# Mutating a helical minibinder against a PIN domain-containing protein

The target was a PIN domain-containing protein from Pseudomonadota.

Target sequence: MSMSVLLECEWVLRACYALQSCDIEASFREFLRLENISAADNALAQRVLDAYASGLDFADALHAAQCPVGERFVTFDKRLVRGASKAGLRGVTLLKA

Starting binder sequence: SPLLPALSVLAIAIAIYAIENGVDIDPELQRALDEFKSALRAFKRAVRAAERDPSDEARAEAERLREKTRRTHEKAVPMLQRWVASQ

Here is the predicted structure of the unmutated complex.
């Protein structure tokens, strides 16, 4: 199951159904318990949900969680850089145009 | 309960992803999913537009498209459930 599916789902739940991030997080964690997904996909999803619970929006949480320890992720998005830093994720760096 | 809407949204998104990866589906379900995708895309554009240039008109358009997105999703859910049951 692709993380892009969760990204789309979060946006719909928040924007169309006005769910709070804590409810979306709980729902996604329950979904992961019910589905038979690979250990690697589950581990990534749990890292994304941990970052999301810390206050990152879901797109930022996804991008930051996909950056392994010791690697760099370069972005134009100032909000992602600040959010990743606030969440304790490392290696997310702003690229100026 | 927030779990029920969340699970139905997840089911629709998984089906869309499967279609994009080559799974054949019933043409009527395909059309319903395309309507949802189109409504969602338009809603995202309207939300971004209202963030860039806030106005009562921009907010009203975004709300109209939010409702359309919900309606197209709700139409597709029972069709998807029937298709899944037939697999």
């Amino acid at each position: 199951m692709s993380m892009s599916v969760l990204l789309e789902c979060e946006w719909v739940l928040r924007a169309c159904y006005a769910l709070q991030s804590c409810d979306i997080e709980a729902s996604f964690r329950e979904f992961l318990r019910l589905e038979n997904i690979s250990a690697a996909d589950n581990a990534l999803a749990q890292r994304v949900l941990d970052a999301y619970a810390s206050g990152l929006d879901f797109a930022d949480a996804l991008h930051a969680a996909q950056c392994p320890v010791g690697e760099r992720f370069v972005t134009f998005d100032k909000r992602l850089v600040r959010g990743a830093s606030k969440a304790g994720l490392r290696g997310v760096t702003l690229l100026k145009a | 309960s927030p779990l029920l809407p969340a699970l139905s949204v997840l089911a629709i998104a998984i089906a869309i992803y499967a279609i994009e990866n080559g799974v054949d589906i019933d043409p009527e379900l395909q059309r319903a999913l395309d309507e949802f995708k189109s409504a969602l895309r338009a809603f995202k554009r309207a939300v971004r537009a209202a963030e860039r240039d806030p106005s009562d008109e921009a907010r009203a358009e975004a709300e109209r498209l939010r409702e359309k997105t919900r309606r197209t999703h709700e139409k597709a859910v029972p069709m998807l459930q029937r298709w899944v049951a037939s697999q």

All structures and effects on binding were computed, and none was measured by experiment.

## K44H

The predicted consequence of K44H was weakened binding. In the binder's second helix, K44 had formed a salt bridge with target E8 and rested against target W11. The variant could not be placed confidently on the target. Histidine is shorter and mostly uncharged, so it probably could not maintain the bridge.

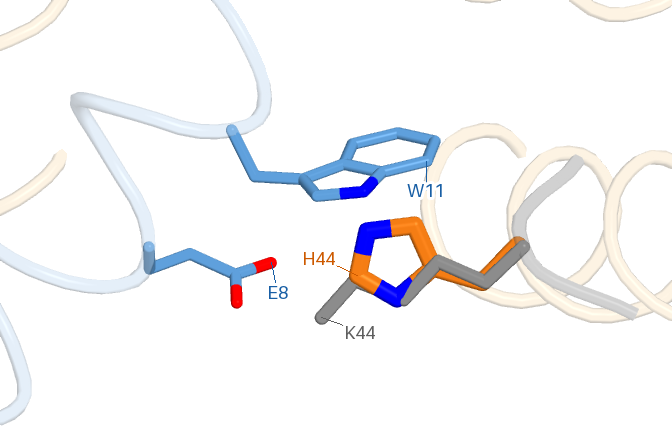
K44H near target E8 and W11, with the old side chain in gray, the new one in orange and target residues in blue. Dashes in these pictures mark polar contacts in a single prediction; some don't hold up in repeat predictions, and the text doesn't count them.

## L10N/L40F

L10N/L40F was predicted to weaken binding. Binder L10, in the first helix, had packed against target C9, F28 and F31, while L40, in the second, lay against target W11 and V12. No reliable pose emerged. A polar amide suits an aromatic patch poorly, and phenylalanine needs more room than leucine, but the two effects could not be separated.

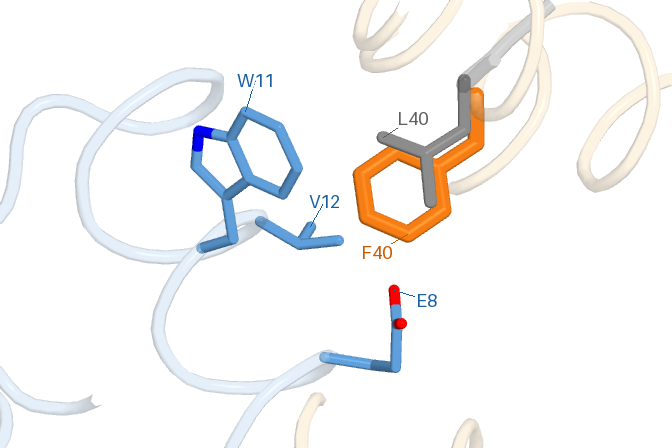
L40F near target E8, W11 and V12.

## R66Y

The R66Y variant was predicted to bind the target far worse. From the binder's third helix, R66 had touched target C16 and hydrogen-bonded to its backbone. The variant's position was uncertain, but a rigid ring may fit badly where a flexible chain had lain close to the target's backbone.

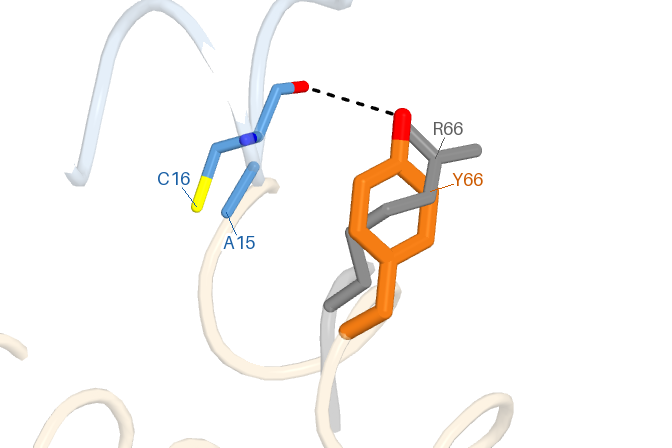
R66Y near target A15 and C16.

## K44A

K44A rendered the binder less potent at binding the target in the prediction, and left its pose in doubt. Alanine has neither the charge to pair with target E8 nor the length to cover W11. Since histidine had also fared worse, a long, positive side chain appeared to matter here.

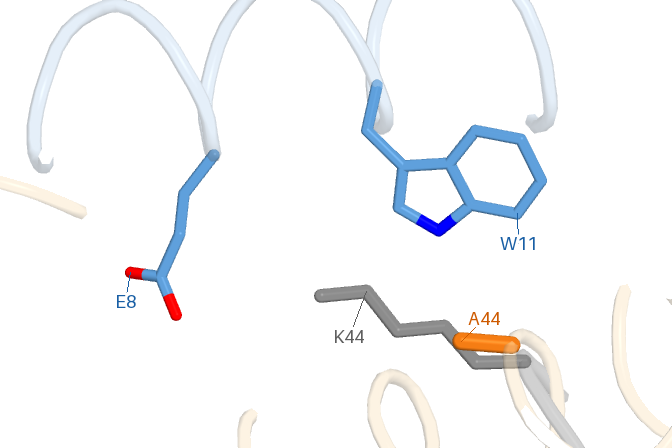
K44A near target E8 and W11.

## A6D/F36W

The computed consequence of A6D/F36W was roughly preserved binding. In the first helix, A6 had touched target L13, whereas D6 sat near the like charge of target E30. Binder position 36, in the second helix, made no steady contact with either side chain.

The pose shifted. Binder P2 left target L19 and D23, and binder L3 left S27, while binder V9, I12 and I16 gained target F28, C9 and E8, respectively. These gains may have offset the losses and the repulsion. The starting sequence remained the working design.

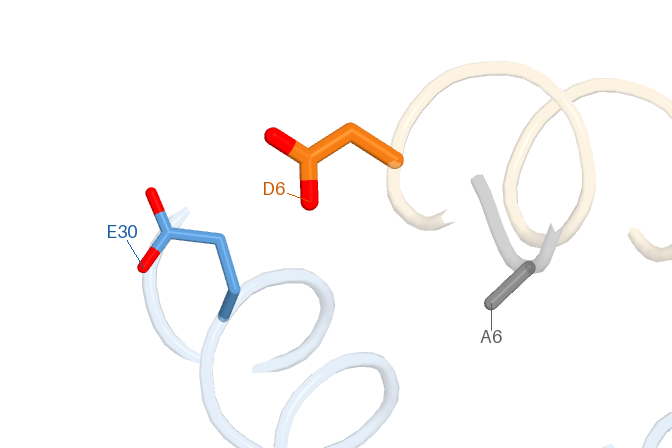
A6D near target E30, with the old binder laid onto the new pose.

## L3Y/R66W

L3Y/R66W was predicted to weaken binding greatly. Binder L3, early in the first helix, had packed against target S27 and E30, and R66 against target C16. The model gave no dependable arrangement for the variant. The result resembled that of R66Y and again suggested trouble with a ring at position 66, although L3Y may have contributed.

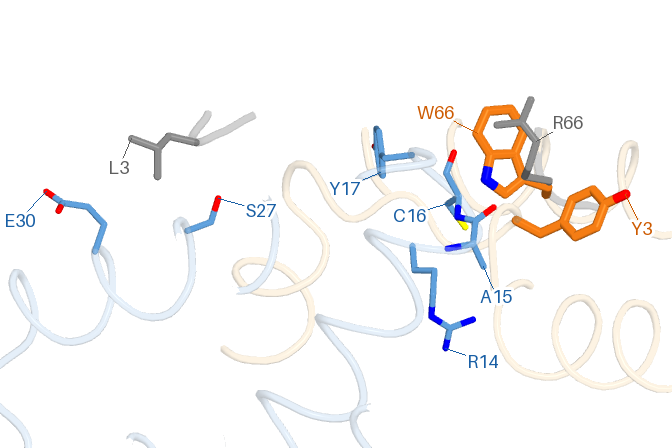
R66W and L3Y with target R14, A15, C16, Y17, S27 and E30, the variant laid onto the earlier design's pose.

## L7A/F43Y

The L7A/F43Y variant was expected to bind the target worse. Binder L7, in the first helix, had met target F31, and F43, in the second, had covered target W11, A15 and C16. Alanine removes nonpolar surface, while tyrosine brings a hydroxyl into a largely nonpolar site. Either could have been costly, and the uncertain pose did not distinguish them.

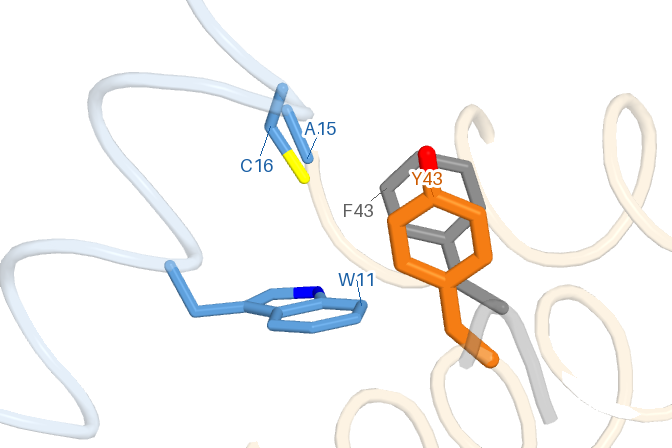
F43Y near target W11, A15 and C16.

## K44R/V84I

K44R/V84I rendered the binder neither more nor less potent in predicted binding. Like lysine, R44 formed a salt bridge with target E8 and packed against W11, supporting the inference that length and positive charge were what counted. Binder position 84, in the third helix, had no steady contact before or after. Binder P5 gained contact with target Y17, but the working design stayed as it was.

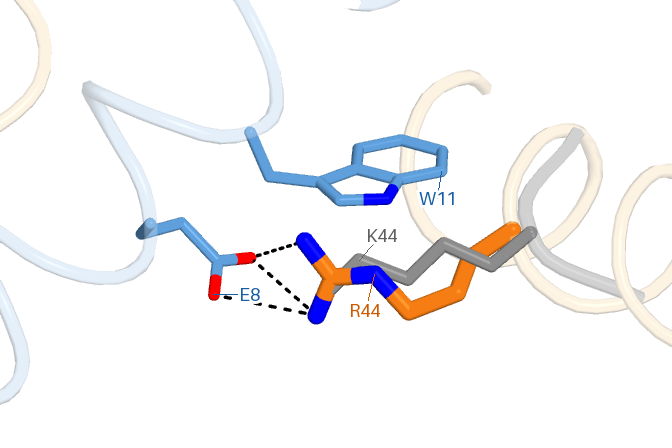
K44R near target E8 and W11.

## R66E

The modelled consequence of R66E was weakened binding, with no well-defined pose. Arginine can donate hydrogen bonds to backbone carbonyl oxygens, as it presumably did at target C16. Glutamate ordinarily cannot, and its negative charge may have been unwelcome near those oxygens.

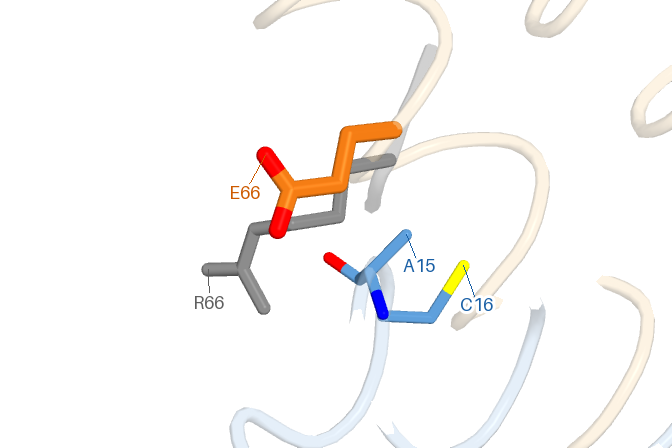
R66E near target A15 and C16.

## V9W

V9W was predicted to weaken binding. Binder V9, in the first helix, had nestled among target C9, V12, L13 and Y17. The variant did not settle into a clear position, plausibly because tryptophan was too large for a space that suited valine.

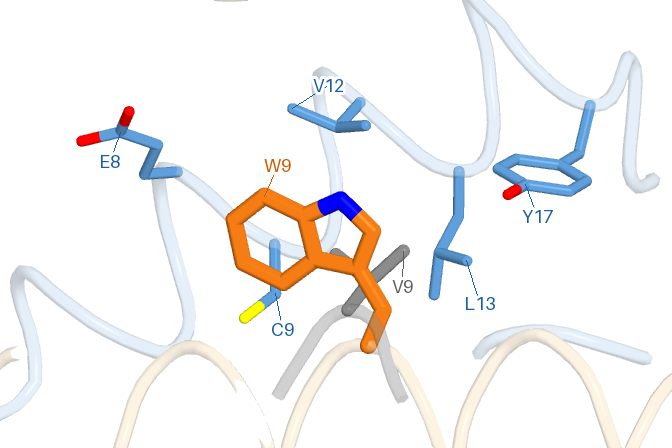
V9W near target E8, C9, V12, L13 and Y17.

## P5L/A6V

The P5L/A6V variant was predicted to bind the target far better. Near the start of the binder's first helix, P5 had only grazed target L13 and Y17, whereas L5 packed against both. V6 kept alanine's contact with target L13 and also reached S27 and F28.

Elsewhere, binder I14 exchanged target F31 for M1, and binder R70 gained a hydrogen bond to the backbone of target C16. Binder P2 and V9 lost target L19 and Y17, respectively. Fuller nonpolar packing probably explained the gain, and replacing proline may also have steadied the helix, but this variant alone could credit neither mutation. It became the working design.

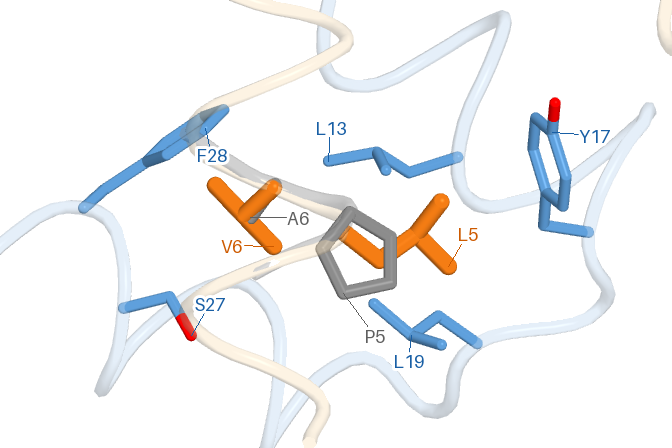
A6V and P5L near target L13, Y17, L19, S27 and F28.

## A13M

A13M rendered the binder more potent in predicted binding. Binder A13, further along the first helix, had scarcely reached target V5. M13 extended across target E8, C9 and V12, suggesting that its long, flexible side chain filled space that alanine had left empty. The working design now carried P5L/A6V/A13M.

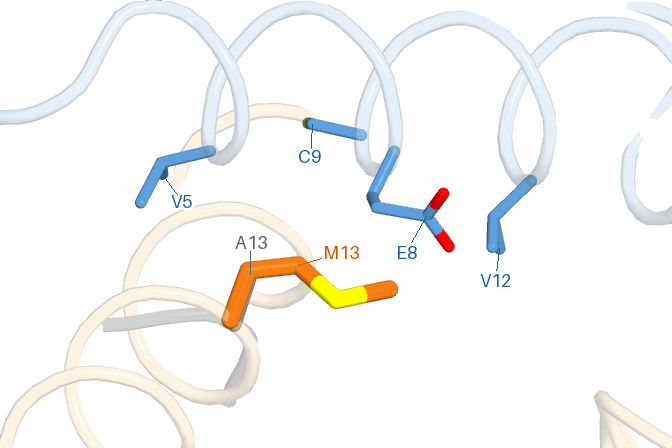
A13M near target V5, E8, C9 and V12.

## L7F

The predicted consequence of L7F was essentially preserved binding. F7 retained leucine's contact with target F31 and added E30 and L34. The contacts did not explain why this broader packing brought no benefit, and the working design kept leucine.

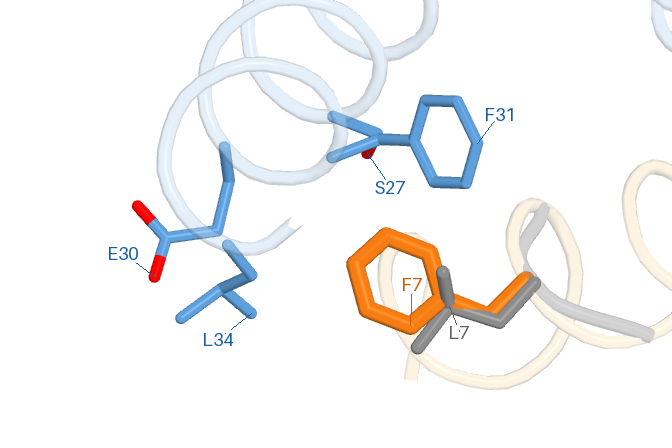
L7F near target S27, E30, F31 and L34.

## L7F/N21Q

L7F/N21Q had no clear effect on computed binding. F7 again spread from target F31 to E30 and L34. Binder position 21, in the first helix, made no lasting contact as either asparagine or glutamine, consistent with an outcome like that of L7F alone. Neither mutation was kept.

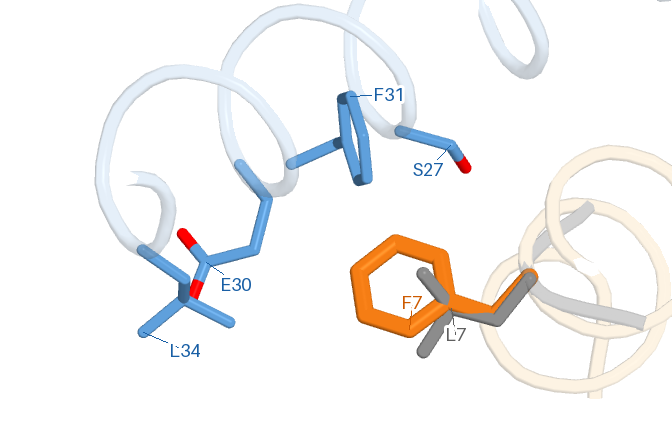
L7F near target S27, E30, F31 and L34.

## R66S

The R66S variant was predicted to bind the target about as well. In the working design, R66 touched target C16 and now hydrogen-bonded to the backbone of A15. Serine only brushed these residues, so the bond appeared dispensable at this stage. The earlier losses at position 66 may have reflected what was introduced, a ring or a negative charge, although they arose in the starting design. R66 was retained.

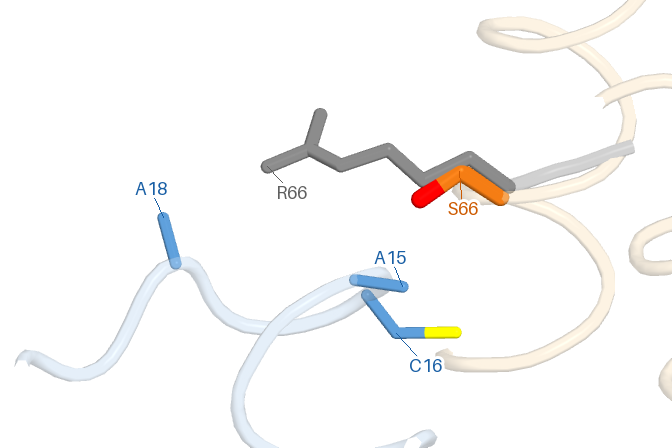
R66S near target A15, C16 and A18.

## V6A

V6A rendered the binder neither more nor less potent in the prediction. Restoring alanine kept the contact with target L13 but gave up S27 and F28. Valine was therefore dispensable with L5 and M13 present, which pointed to P5L as the likelier source of the large P5L/A6V gain. The working design kept V6.

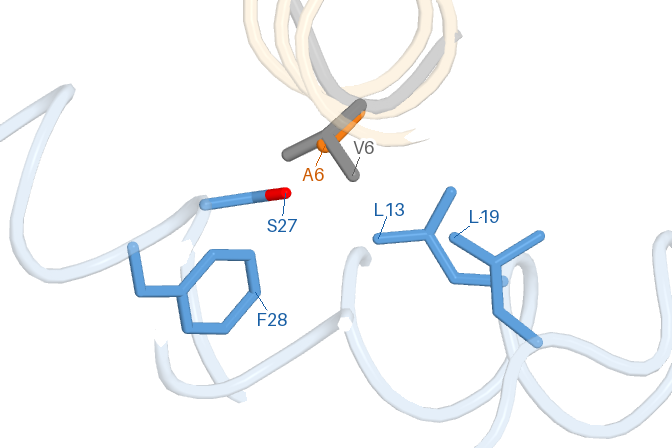
V6A near target L13, L19, S27 and F28.

## R66Q

The computed consequence of R66Q was roughly preserved binding. Like arginine, glutamine packed against target C16 and hydrogen-bonded to the backbone of A15. A neutral, flexible donor could apparently do the same job without a positive charge. The mutation was not carried forward.

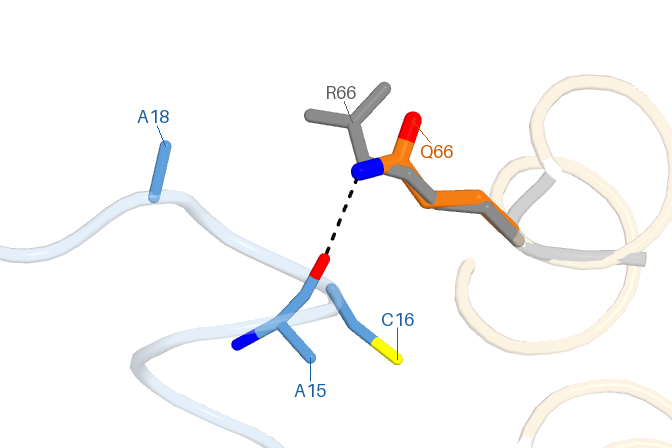
R66Q near target A15, C16 and A18.

## L40N

L40N had little effect on predicted binding. Leucine's packing against target W11 and V12 gave way to a hydrogen bond with W11, whose ring NH can donate to an amide oxygen. The new bond may have compensated for the lost packing. L40 stayed in the working design.

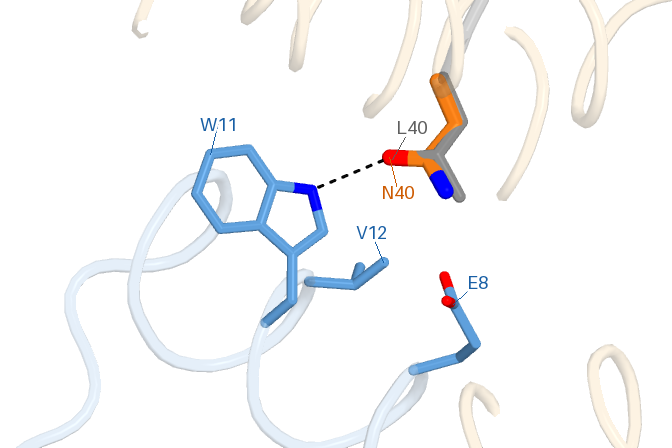
L40N near target E8, W11 and V12.

## The final design

The best design carried P5L/A6V/A13M. It had a confidently modelled interface and was predicted to bind far better than the starting design.

Final binder sequence: SPLLLVLSVLAIMIAIYAIENGVDIDPELQRALDEFKSALRAFKRAVRAAERDPSDEARAEAERLREKTRRTHEKAVPMLQRWVASQ

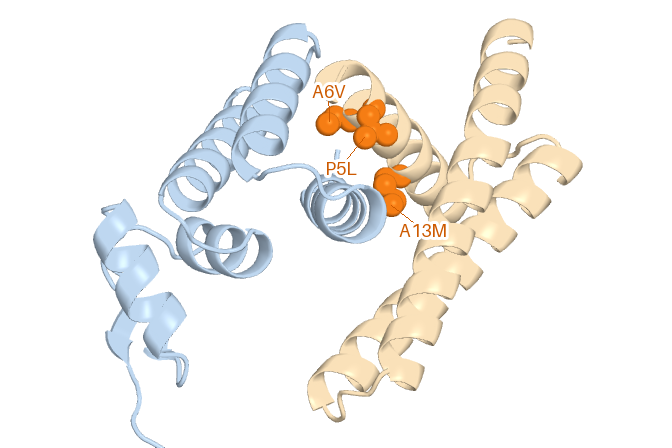
The whole final complex, with the target in pale blue, the binder in pale orange and side chains that differ from the start as orange spheres.

## What this target wants from a binder

The predictions favored nonpolar side chains of matched size along the binder's first helix: leucine at position 5 against target L13, Y17 and L19, and methionine at 13 against target E8, C9 and V12. Between them, binder V9 and L10 covered target C9, V12, L13, F28 and F31. Position 6 accepted alanine or valine, and position 7 leucine or phenylalanine.

In the second helix, the predictions favored lysine or arginine at 44 to pair with target E8. Binder F43 and V47 packed against target W11, and position 40 could meet that ring with leucine or asparagine. In the third helix, binder R70 and H73 hydrogen-bonded to the target's C16 backbone and Y17, respectively, though neither was mutated. Position 66 tolerated arginine, glutamine or serine.

The predictions argued against tryptophan at 9, histidine or alanine at 44, and an aromatic ring or glutamate at 66. L10N/L40F and L7A/F43Y were also disfavored, but only as pairs.